Interviewer: What surface does this minibinder cover on uroporphyrinogen-III synthase from Gracilibacillus?

The target sequence is: MKQPLAGKNIMVTREATQALPLVHLLEAEGASCYRVPLLRFKAIINKKNHQQFLQLKEKADWLFFTSANAVCFFDHYVKTMGLTINQKIASVGEKTTSMLESYGYIIDFQPTVYRGDIMVKEFLHRYGKQKIALIVGSKSRPEIPQLLKKAEISFEKIVIYRTIKNTEVQPLLKQTVSKVDAVFFTSPSTVQAFQQFLTTQHFERIKEEVVAVAIGQTTATALEKAMFSDIISPDNFTIEDMVQCYINYMEKR

The 87-residue starting binder is: MEEKEAEVEVNGNKVRIKYTKENGISVRIERPGKLPYVLDMTEEELDFMLEDPGLLLVDVSVNGILTYVTAPHEEIKPFLEAIKKVV

Predicted starting complex, target first:
Amino acid sequence: MKQPLAGKNIMVTREATQALPLVHLLEAEGASCYRVPLLRFKAIINKKNHQQFLQLKEKADWLFFTSANAVCFFDHYVKTMGLTINQKIASVGEKTTSMLESYGYIIDFQPTVYRGDIMVKEFLHRYGKQKIALIVGSKSRPEIPQLLKKAEISFEKIVIYRTIKNTEVQPLLKQTVSKVDAVFFTSPSTVQAFQQFLTTQHFERIKEEVVAVAIGQTTATALEKAMFSDIISPDNFTIEDMVQCYINYMEKR
Amino acid sequence: MEEKEAEVEVNGNKVRIKYTKENGISVRIERPGKLPYVLDMTEEELDFMLEDPGLLLVDVSVNGILTYVTAPHEEIKPFLEAIKKVV
Repeated sequence: MKQPLAGKNIMVTREATQALPLVHLLEAEGASCYRVPLLRFKAIINKKNHQQFLQLKEKADWLFFTSANAVCFFDHYVKTMGLTINQKIASVGEKTTSMLESYGYIIDFQPTVYRGDIMVKEFLHRYGKQKIALIVGSKSRPEIPQLLKKAEISFEKIVIYRTIKNTEVQPLLKQTVSKVDAVFFTSPSTVQAFQQFLTTQHFERIKEEVVAVAIGQTTATALEKAMFSDIISPDNFTIEDMVQCYINYMEKR
Repeated sequence: MEEKEAEVEVNGNKVRIKYTKENGISVRIERPGKLPYVLDMTEEELDFMLEDPGLLLVDVSVNGILTYVTAPHEEIKPFLEAIKKVV
């Protein structure tokens, strides 16, 4: 059926720079979307980071990037500080590599598979012990630092951005949440922000009224803990499968 | 809990400042005829930004959707000074 979501109003809560593909998929199926990005990324600009960047030449021969977001914030820091980057660059995978290349960086290493343990294992096999700077966000997983520490590799973790709740959208959330049939959640933190930005009474009513669509299990678990009455999630953790999951759900009602 | 809110005028712009220990400093700068600036920072970041003459990252808000822009330190410094006086 063309436009199986015609007449549906859907709230998309994903961070603004990442939300458009999901919005486009939903609109292609006939939905009307309210973009209410509950979280955003914010550069960390402080004395520690400044000194770490000034000391990169002395402290690291390799830069490790494990997310495309880290690349964006790194490039901005480098340009703002007027730094020349001579380090070799390791990327965890294709998405991060593409981002690095879009900024004009040359990649010296990428693992055969997108896994932190494989990245560290293959890196050490190929290059041995090196001085490494990990360029990361505040909520980065500890896997790679732990593996480097276990291998007794000299490294420094440079935390260049944090995730914050986007208080600028709180009025928009309050104005629009009663108008939607479904809310799409892409992380546990968006569930927490959704609950925090509404009054207790408003949230208690809304959680009974909307279909909550989780991108995957950790988000679905957060929705269960918040006691949403209708929670669905796809088997595969993609935005395409989120949309199809909601279409299938609406067809069976 | 310790919270501070203030609204001040700086060079014809309305600066709304909100501070909590948990969330740090949140600022909205209404600029006549221009999109508002939005700043979120810790007290430590504020102090560092006041010392650094370089370009600063600020957000510009369009209906709650924020986009990073760079702004010259000299444009932003009077706002940072006003914020410092409140917090």

Designer: It covers a mixed surface of strands, loops and helices. The target presents charged side chains at R40, K42, R162 and E168, alongside nonpolar or aromatic ones at P37, I45, F73 and H76. All the structures and binding effects here are predictions, and none is a measurement. Each round compares one binder substitution with the incumbent, the best design so far.

Interviewer: How does P53->F fare in the first round?

Designer: The calculation is indifferent to it. This loop proline has no stable contact with the target, while phenylalanine reaches the target's H50. The added contact brings no advantage, so the starting design stays.

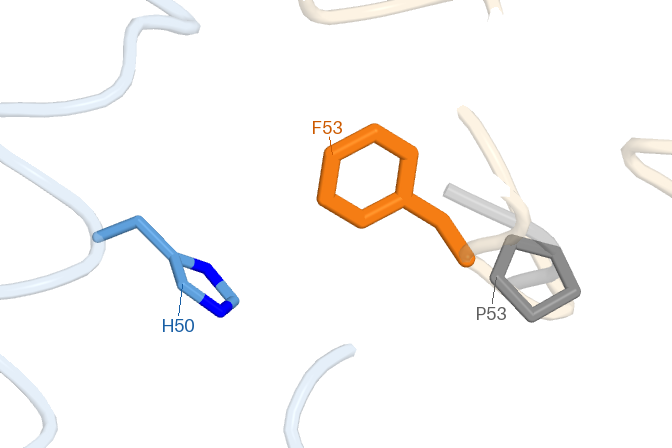
P53->F near target H50, with the old side chain gray, the new one orange and target residues blue. In every panel, a dashed line is a polar contact in that particular model; the discussion ignores those that don't recur across predictions.

Interviewer: What about F48->T, in the first helix?

Designer: It is strongly disfavored. Phenylalanine lies against the target's I45, N46, K47 and H50, and with threonine the binder cannot be placed reliably. A small polar side chain probably cannot cover the surface that the ring does.

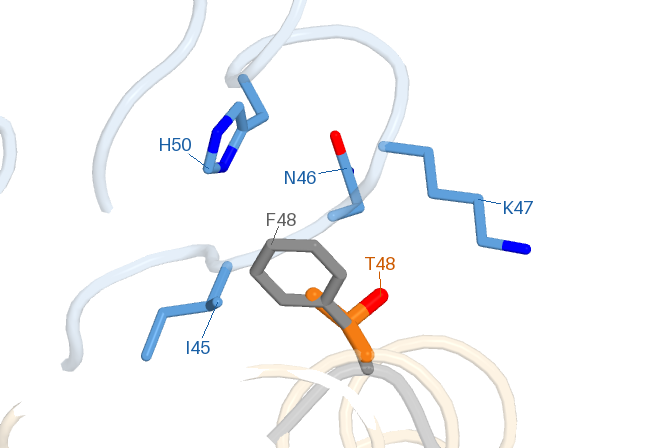
F48->T with target I45, N46, K47 and H50.

Interviewer: And Y68->I, on the sixth strand?

Designer: The calculation favors it, and it becomes the incumbent. Tyrosine touches the target's K42 and F73 and hydrogen-bonds to the backbone of A43. Isoleucine gives up that bond and sits against target F73 and H76, while binder L55 gains contact with target T80. A compact aliphatic side chain seems to fit better beside those rings.

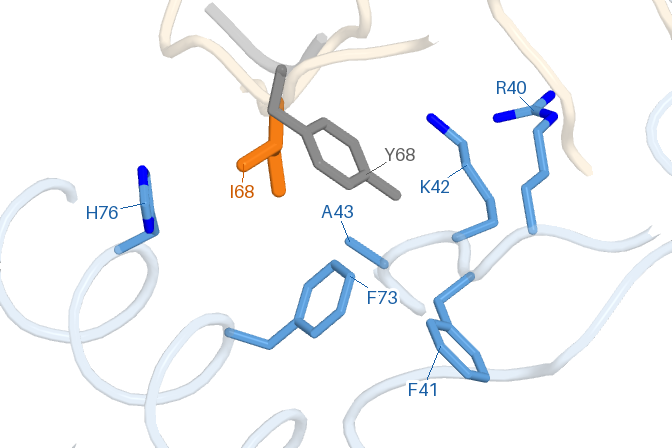
Y68->I with target K42, A43, F73 and H76 among the neighbors.

Interviewer: What does L57->T do on the fifth strand?

Designer: It is disfavored, so leucine stays. Leucine spans the target's A43, I45 and H76, whereas threonine reaches only H76. The shorter, more polar side chain probably leaves a nonpolar patch underfilled.

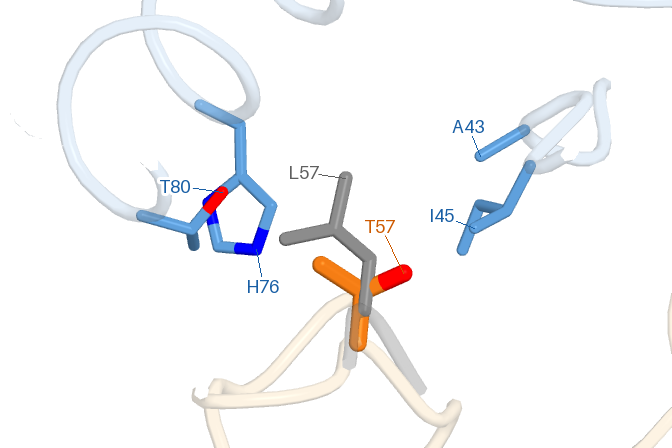
L57->T with target A43, I45, H76 and T80.

Interviewer: How about the loop substitution N63->I?

Designer: The calculation strongly disfavors it. Asparagine only grazes the target's L172, yet isoleucine leaves no dependable model of the complex. So faint a contact does not explain the loss. The loop may need a backbone shape that asparagine adopts more easily than a branched residue.

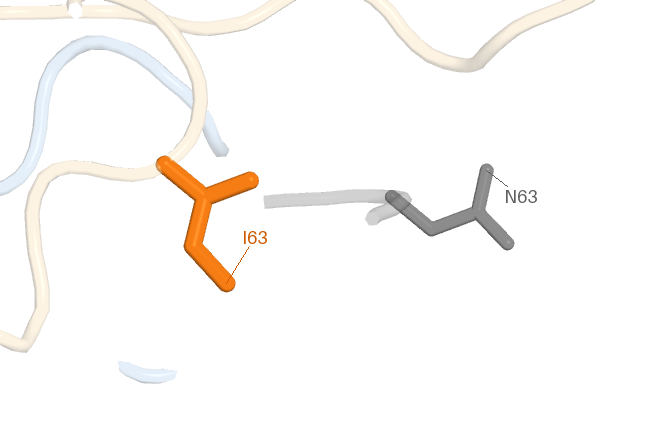
N63->I, with the variant laid onto the earlier design's pose.

Interviewer: What happens with L39->A, on the fourth strand?

Designer: That is disfavored. Both side chains merely brush the target's K42, so the interface offers no clear reason. Leucine may help support the binder's own fold.

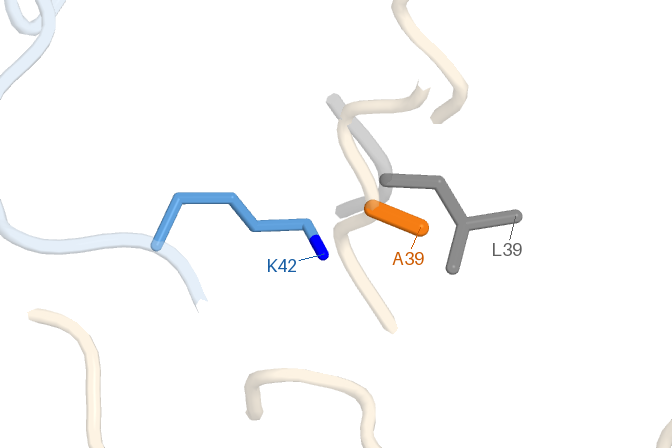
L39->A beside target K42.

Interviewer: And E45->M, back in the first helix?

Designer: It is disfavored by a wide margin. The binder's glutamate forms a salt bridge with target R162, rests on target I45 and hydrogen-bonds to that residue's backbone. Methionine replaces all this with a contact to target I44. Binder D40 also gains a salt bridge to target K42 and loses a backbone hydrogen bond to R162. The site appears to need polar pairing that methionine cannot supply.

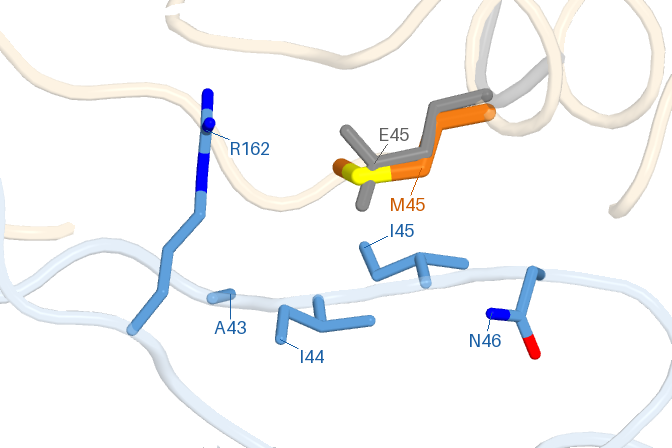
E45->M with target A43, I44, I45, N46 and R162.

Interviewer: How does L66->V, on the sixth strand, compare?

Designer: It is favored by the calculation and joins I68 in the incumbent. Valine touches the same target residues as leucine, R40 and E168, and binder S61 now also packs against E168. Valine suits strands, and its smaller size may let the surfaces settle closer.

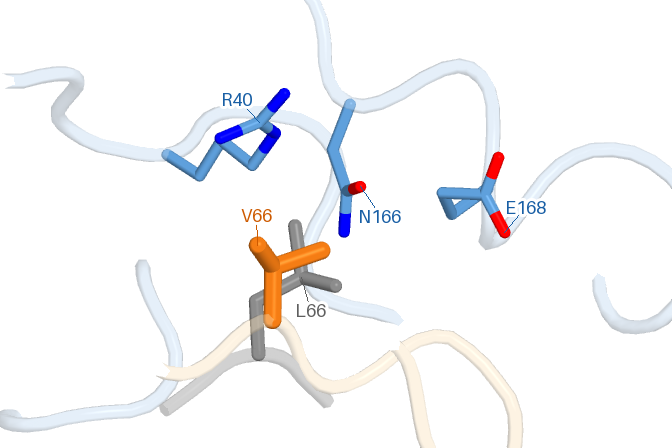
L66->V with target R40, N166 and E168.

Interviewer: What comes of G64->I?

Designer: It is heavily disfavored. This loop glycine makes a backbone hydrogen bond to the target's N166, and the isoleucine variant has no trustworthy placement. A side chain here could crowd the target or strain a turn that glycine accommodates.

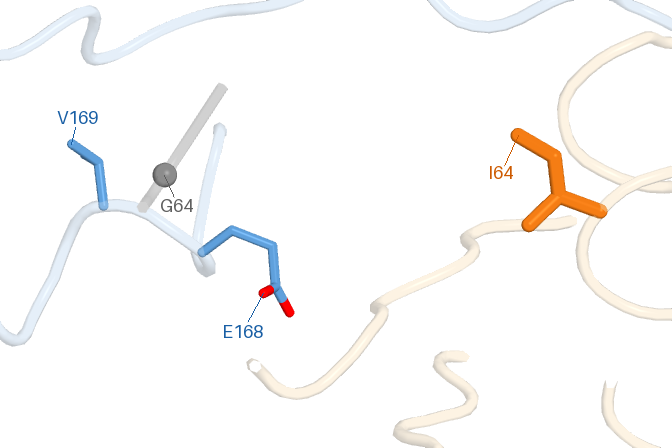
G64->I laid onto the earlier design's pose, near target E168 and V169.

Interviewer: And S26->R, on the third strand?

Designer: It comes out level, and serine stays. Serine has no consistent target contact. Arginine hydrogen-bonds to the target's T167 and the backbone of K165, and binder T70 gains a hydrogen bond to target T80. But arginine also brings its positive charge near target R40, which may cancel those gains.

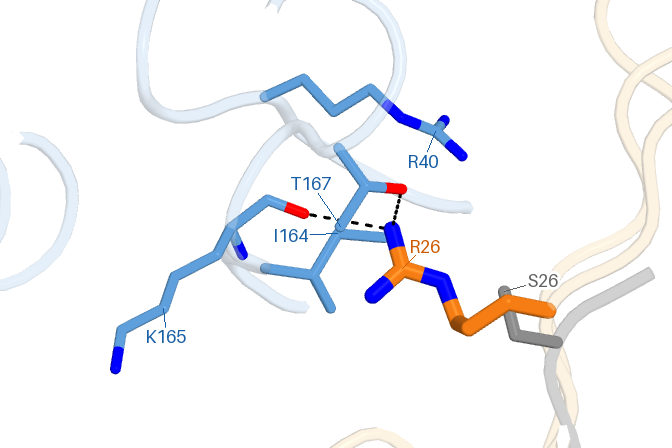
S26->R with target R40, I164, K165 and T167.

Interviewer: What does the round with I68->M show?

Designer: The calculation has no real preference, so isoleucine remains. Both residues lie against the target's F73 and H76, which suggests that this patch accepts more than one nonaromatic, hydrophobic shape.

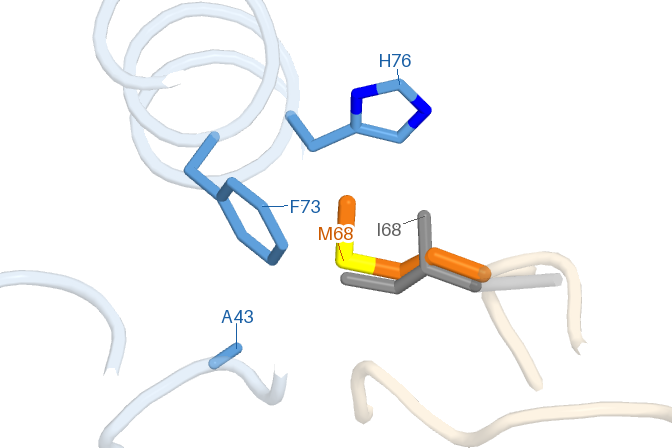
I68->M with target A43, F73 and H76.

Interviewer: How about P53->A?

Designer: It is neither favored nor disfavored, and is not kept. In this incumbent the proline just skims target H50. Alanine makes no lasting contact, and binder I65 loses its contact with target A16. Together with the phenylalanine result, this suggests that position 53 contributes little.

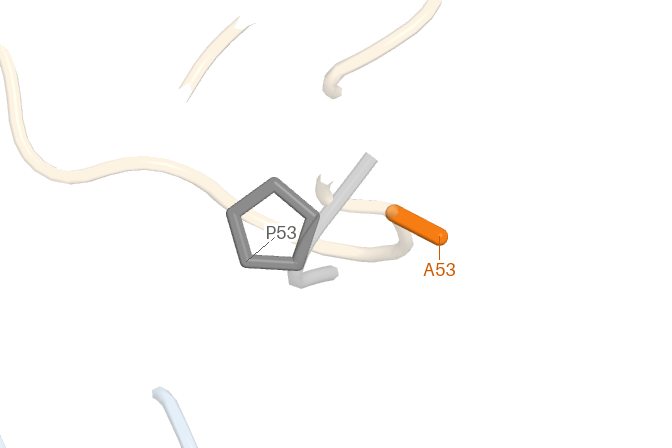
P53->A, with the old binder laid onto the new pose.

Interviewer: And L55->N, also in a loop?

Designer: This one is favored, so the incumbent now carries N55, V66 and I68. Leucine rests against the target's T80. Asparagine hardly reaches it, but binder T70 gains a hydrogen bond to T80. Removing leucine may let the threonines pair, though the same bond appears with S26->R without a net benefit, so it may not be the whole reason.

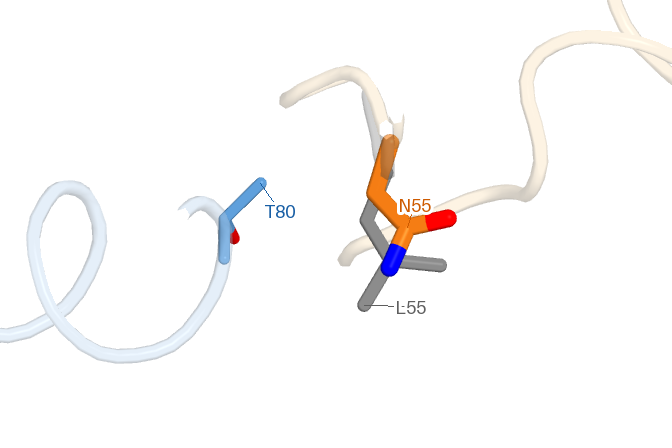
L55->N beside target T80.

Interviewer: What is the result for G64->F?

Designer: The calculation strongly disfavors it. As with isoleucine, the complex cannot be modelled with confidence, whereas glycine bonds through the backbone to target N166. Branched and aromatic replacements fare alike, which points to a need for glycine's small size or flexibility.

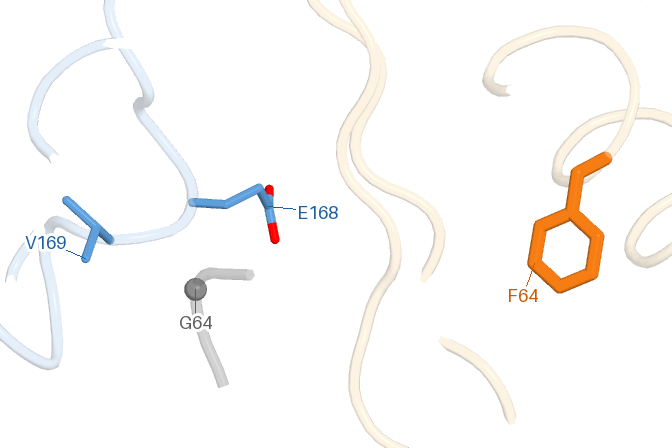
G64->F laid onto the earlier design's pose, near target E168 and V169.

Interviewer: And its neighbor, with I65->W?

Designer: That is roughly a tie, and isoleucine stays. Isoleucine touches the target's P37, and tryptophan extends to A16 and R35 as well. Meanwhile target K42 gains a salt bridge with binder D59 and loses a backbone hydrogen bond with binder D40. The broader coverage brings no net predicted gain.

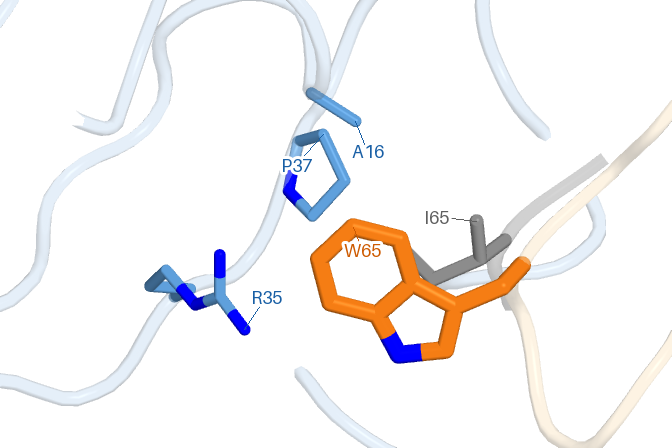
I65->W with target A16, R35 and P37.

Interviewer: What about I68->Y, which restores the starting residue?

Designer: It is sharply disfavored. Isoleucine contacts target F73 and H76, but tyrosine now contacts only H76 and does not regain its bond to A43. Binder D40 loses its packing and backbone hydrogen bond with target K42, and binder L57 loses target Y77, although binder D59 gains a salt bridge to K42. The rigid ring seems to disturb the fit of neighboring strands.

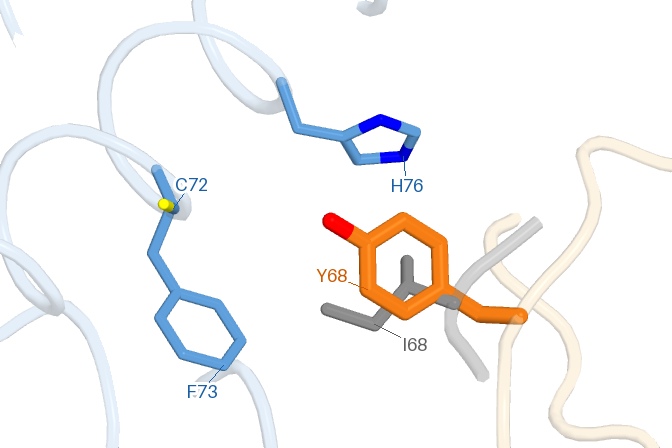
I68->Y with target C72, F73 and H76.

Interviewer: How does R28->N, on the third strand, turn out?

Designer: The calculation rates it about even, leaving arginine in place. A salt bridge to the target's E168 becomes a hydrogen bond, and binder D40 loses its packing and backbone bond with target K42. A neutral polar partner for E168 appears to suffice here.

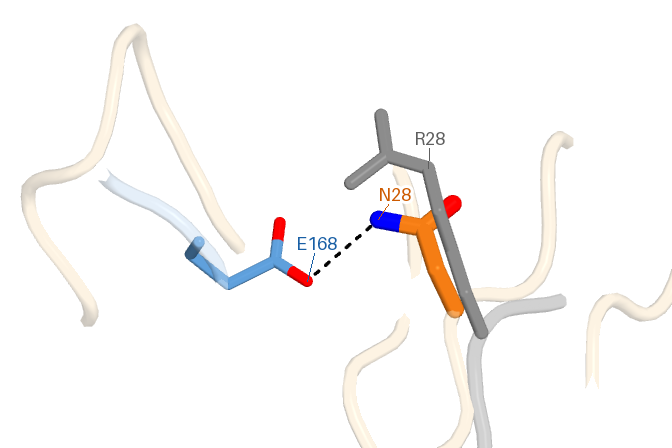
R28->N beside target E168.

Interviewer: And F48->S?

Designer: It is disfavored, and phenylalanine stays. Serine touches target N46 and hydrogen-bonds to the backbone of K47, while binder E51 gains a salt bridge to that lysine. The ring's contacts with target I45 and H50 are gone, and the new polar links apparently do not make up for them.

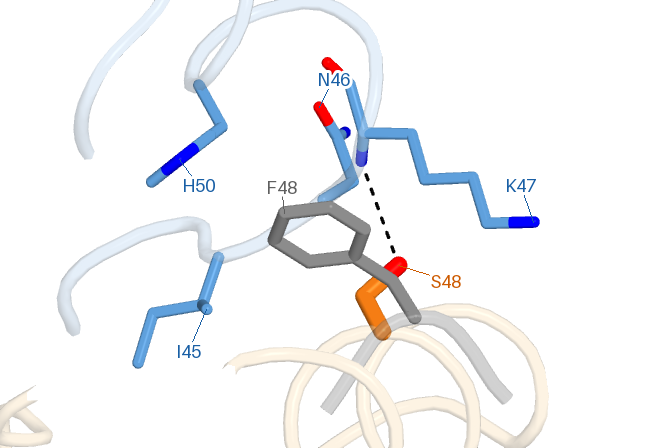
F48->S with target I45, N46, K47 and H50.

Interviewer: Which design is best overall?

Designer: The one combining L55->N, L66->V and Y68->I. The calculation strongly favors it over the start, and its interface is predicted with confidence.

Its sequence is: MEEKEAEVEVNGNKVRIKYTKENGISVRIERPGKLPYVLDMTEEELDFMLEDPGNLLVDVSVNGIVTIVTAPHEEIKPFLEAIKKVV

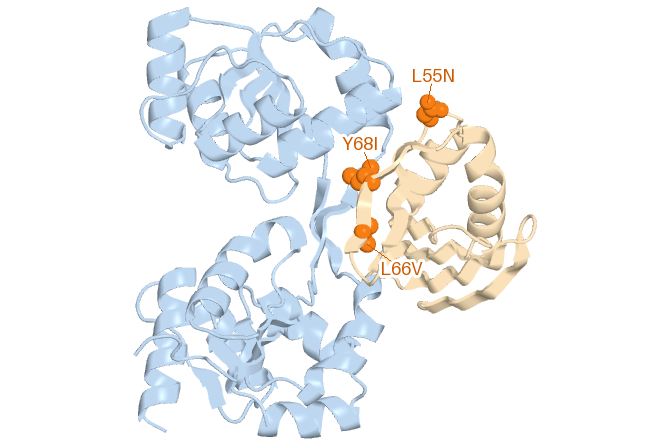
The whole final complex, with the target pale blue, the binder pale orange and side chains that differ from the start as orange spheres.

Interviewer: So what does this target want from a binder?

Designer: The predictions favor a broad nonpolar ring at binder position 48, over target I45 and H50, and a glutamate at 45 that pairs with target R162. Around target F73 and H76, they favor leucine at 57 and isoleucine or methionine at 68. They also prefer valine to leucine at 66, and asparagine to leucine at 55, with binder T70 bonding to target T80. In the modelled complex, binder D40 and D59 pair with target R40 and binder S61 bonds to target E168, though no substitution tests those positions.

The predictions go against bulky hydrophobic replacements for binder N63 and G64, small polar residues at 48 or 57, methionine at 45, alanine at 39 and tyrosine at 68. Positions 26, 28, 53 and 65 tolerate the substitutions tried, but reaching more of the target from them brings no predicted improvement.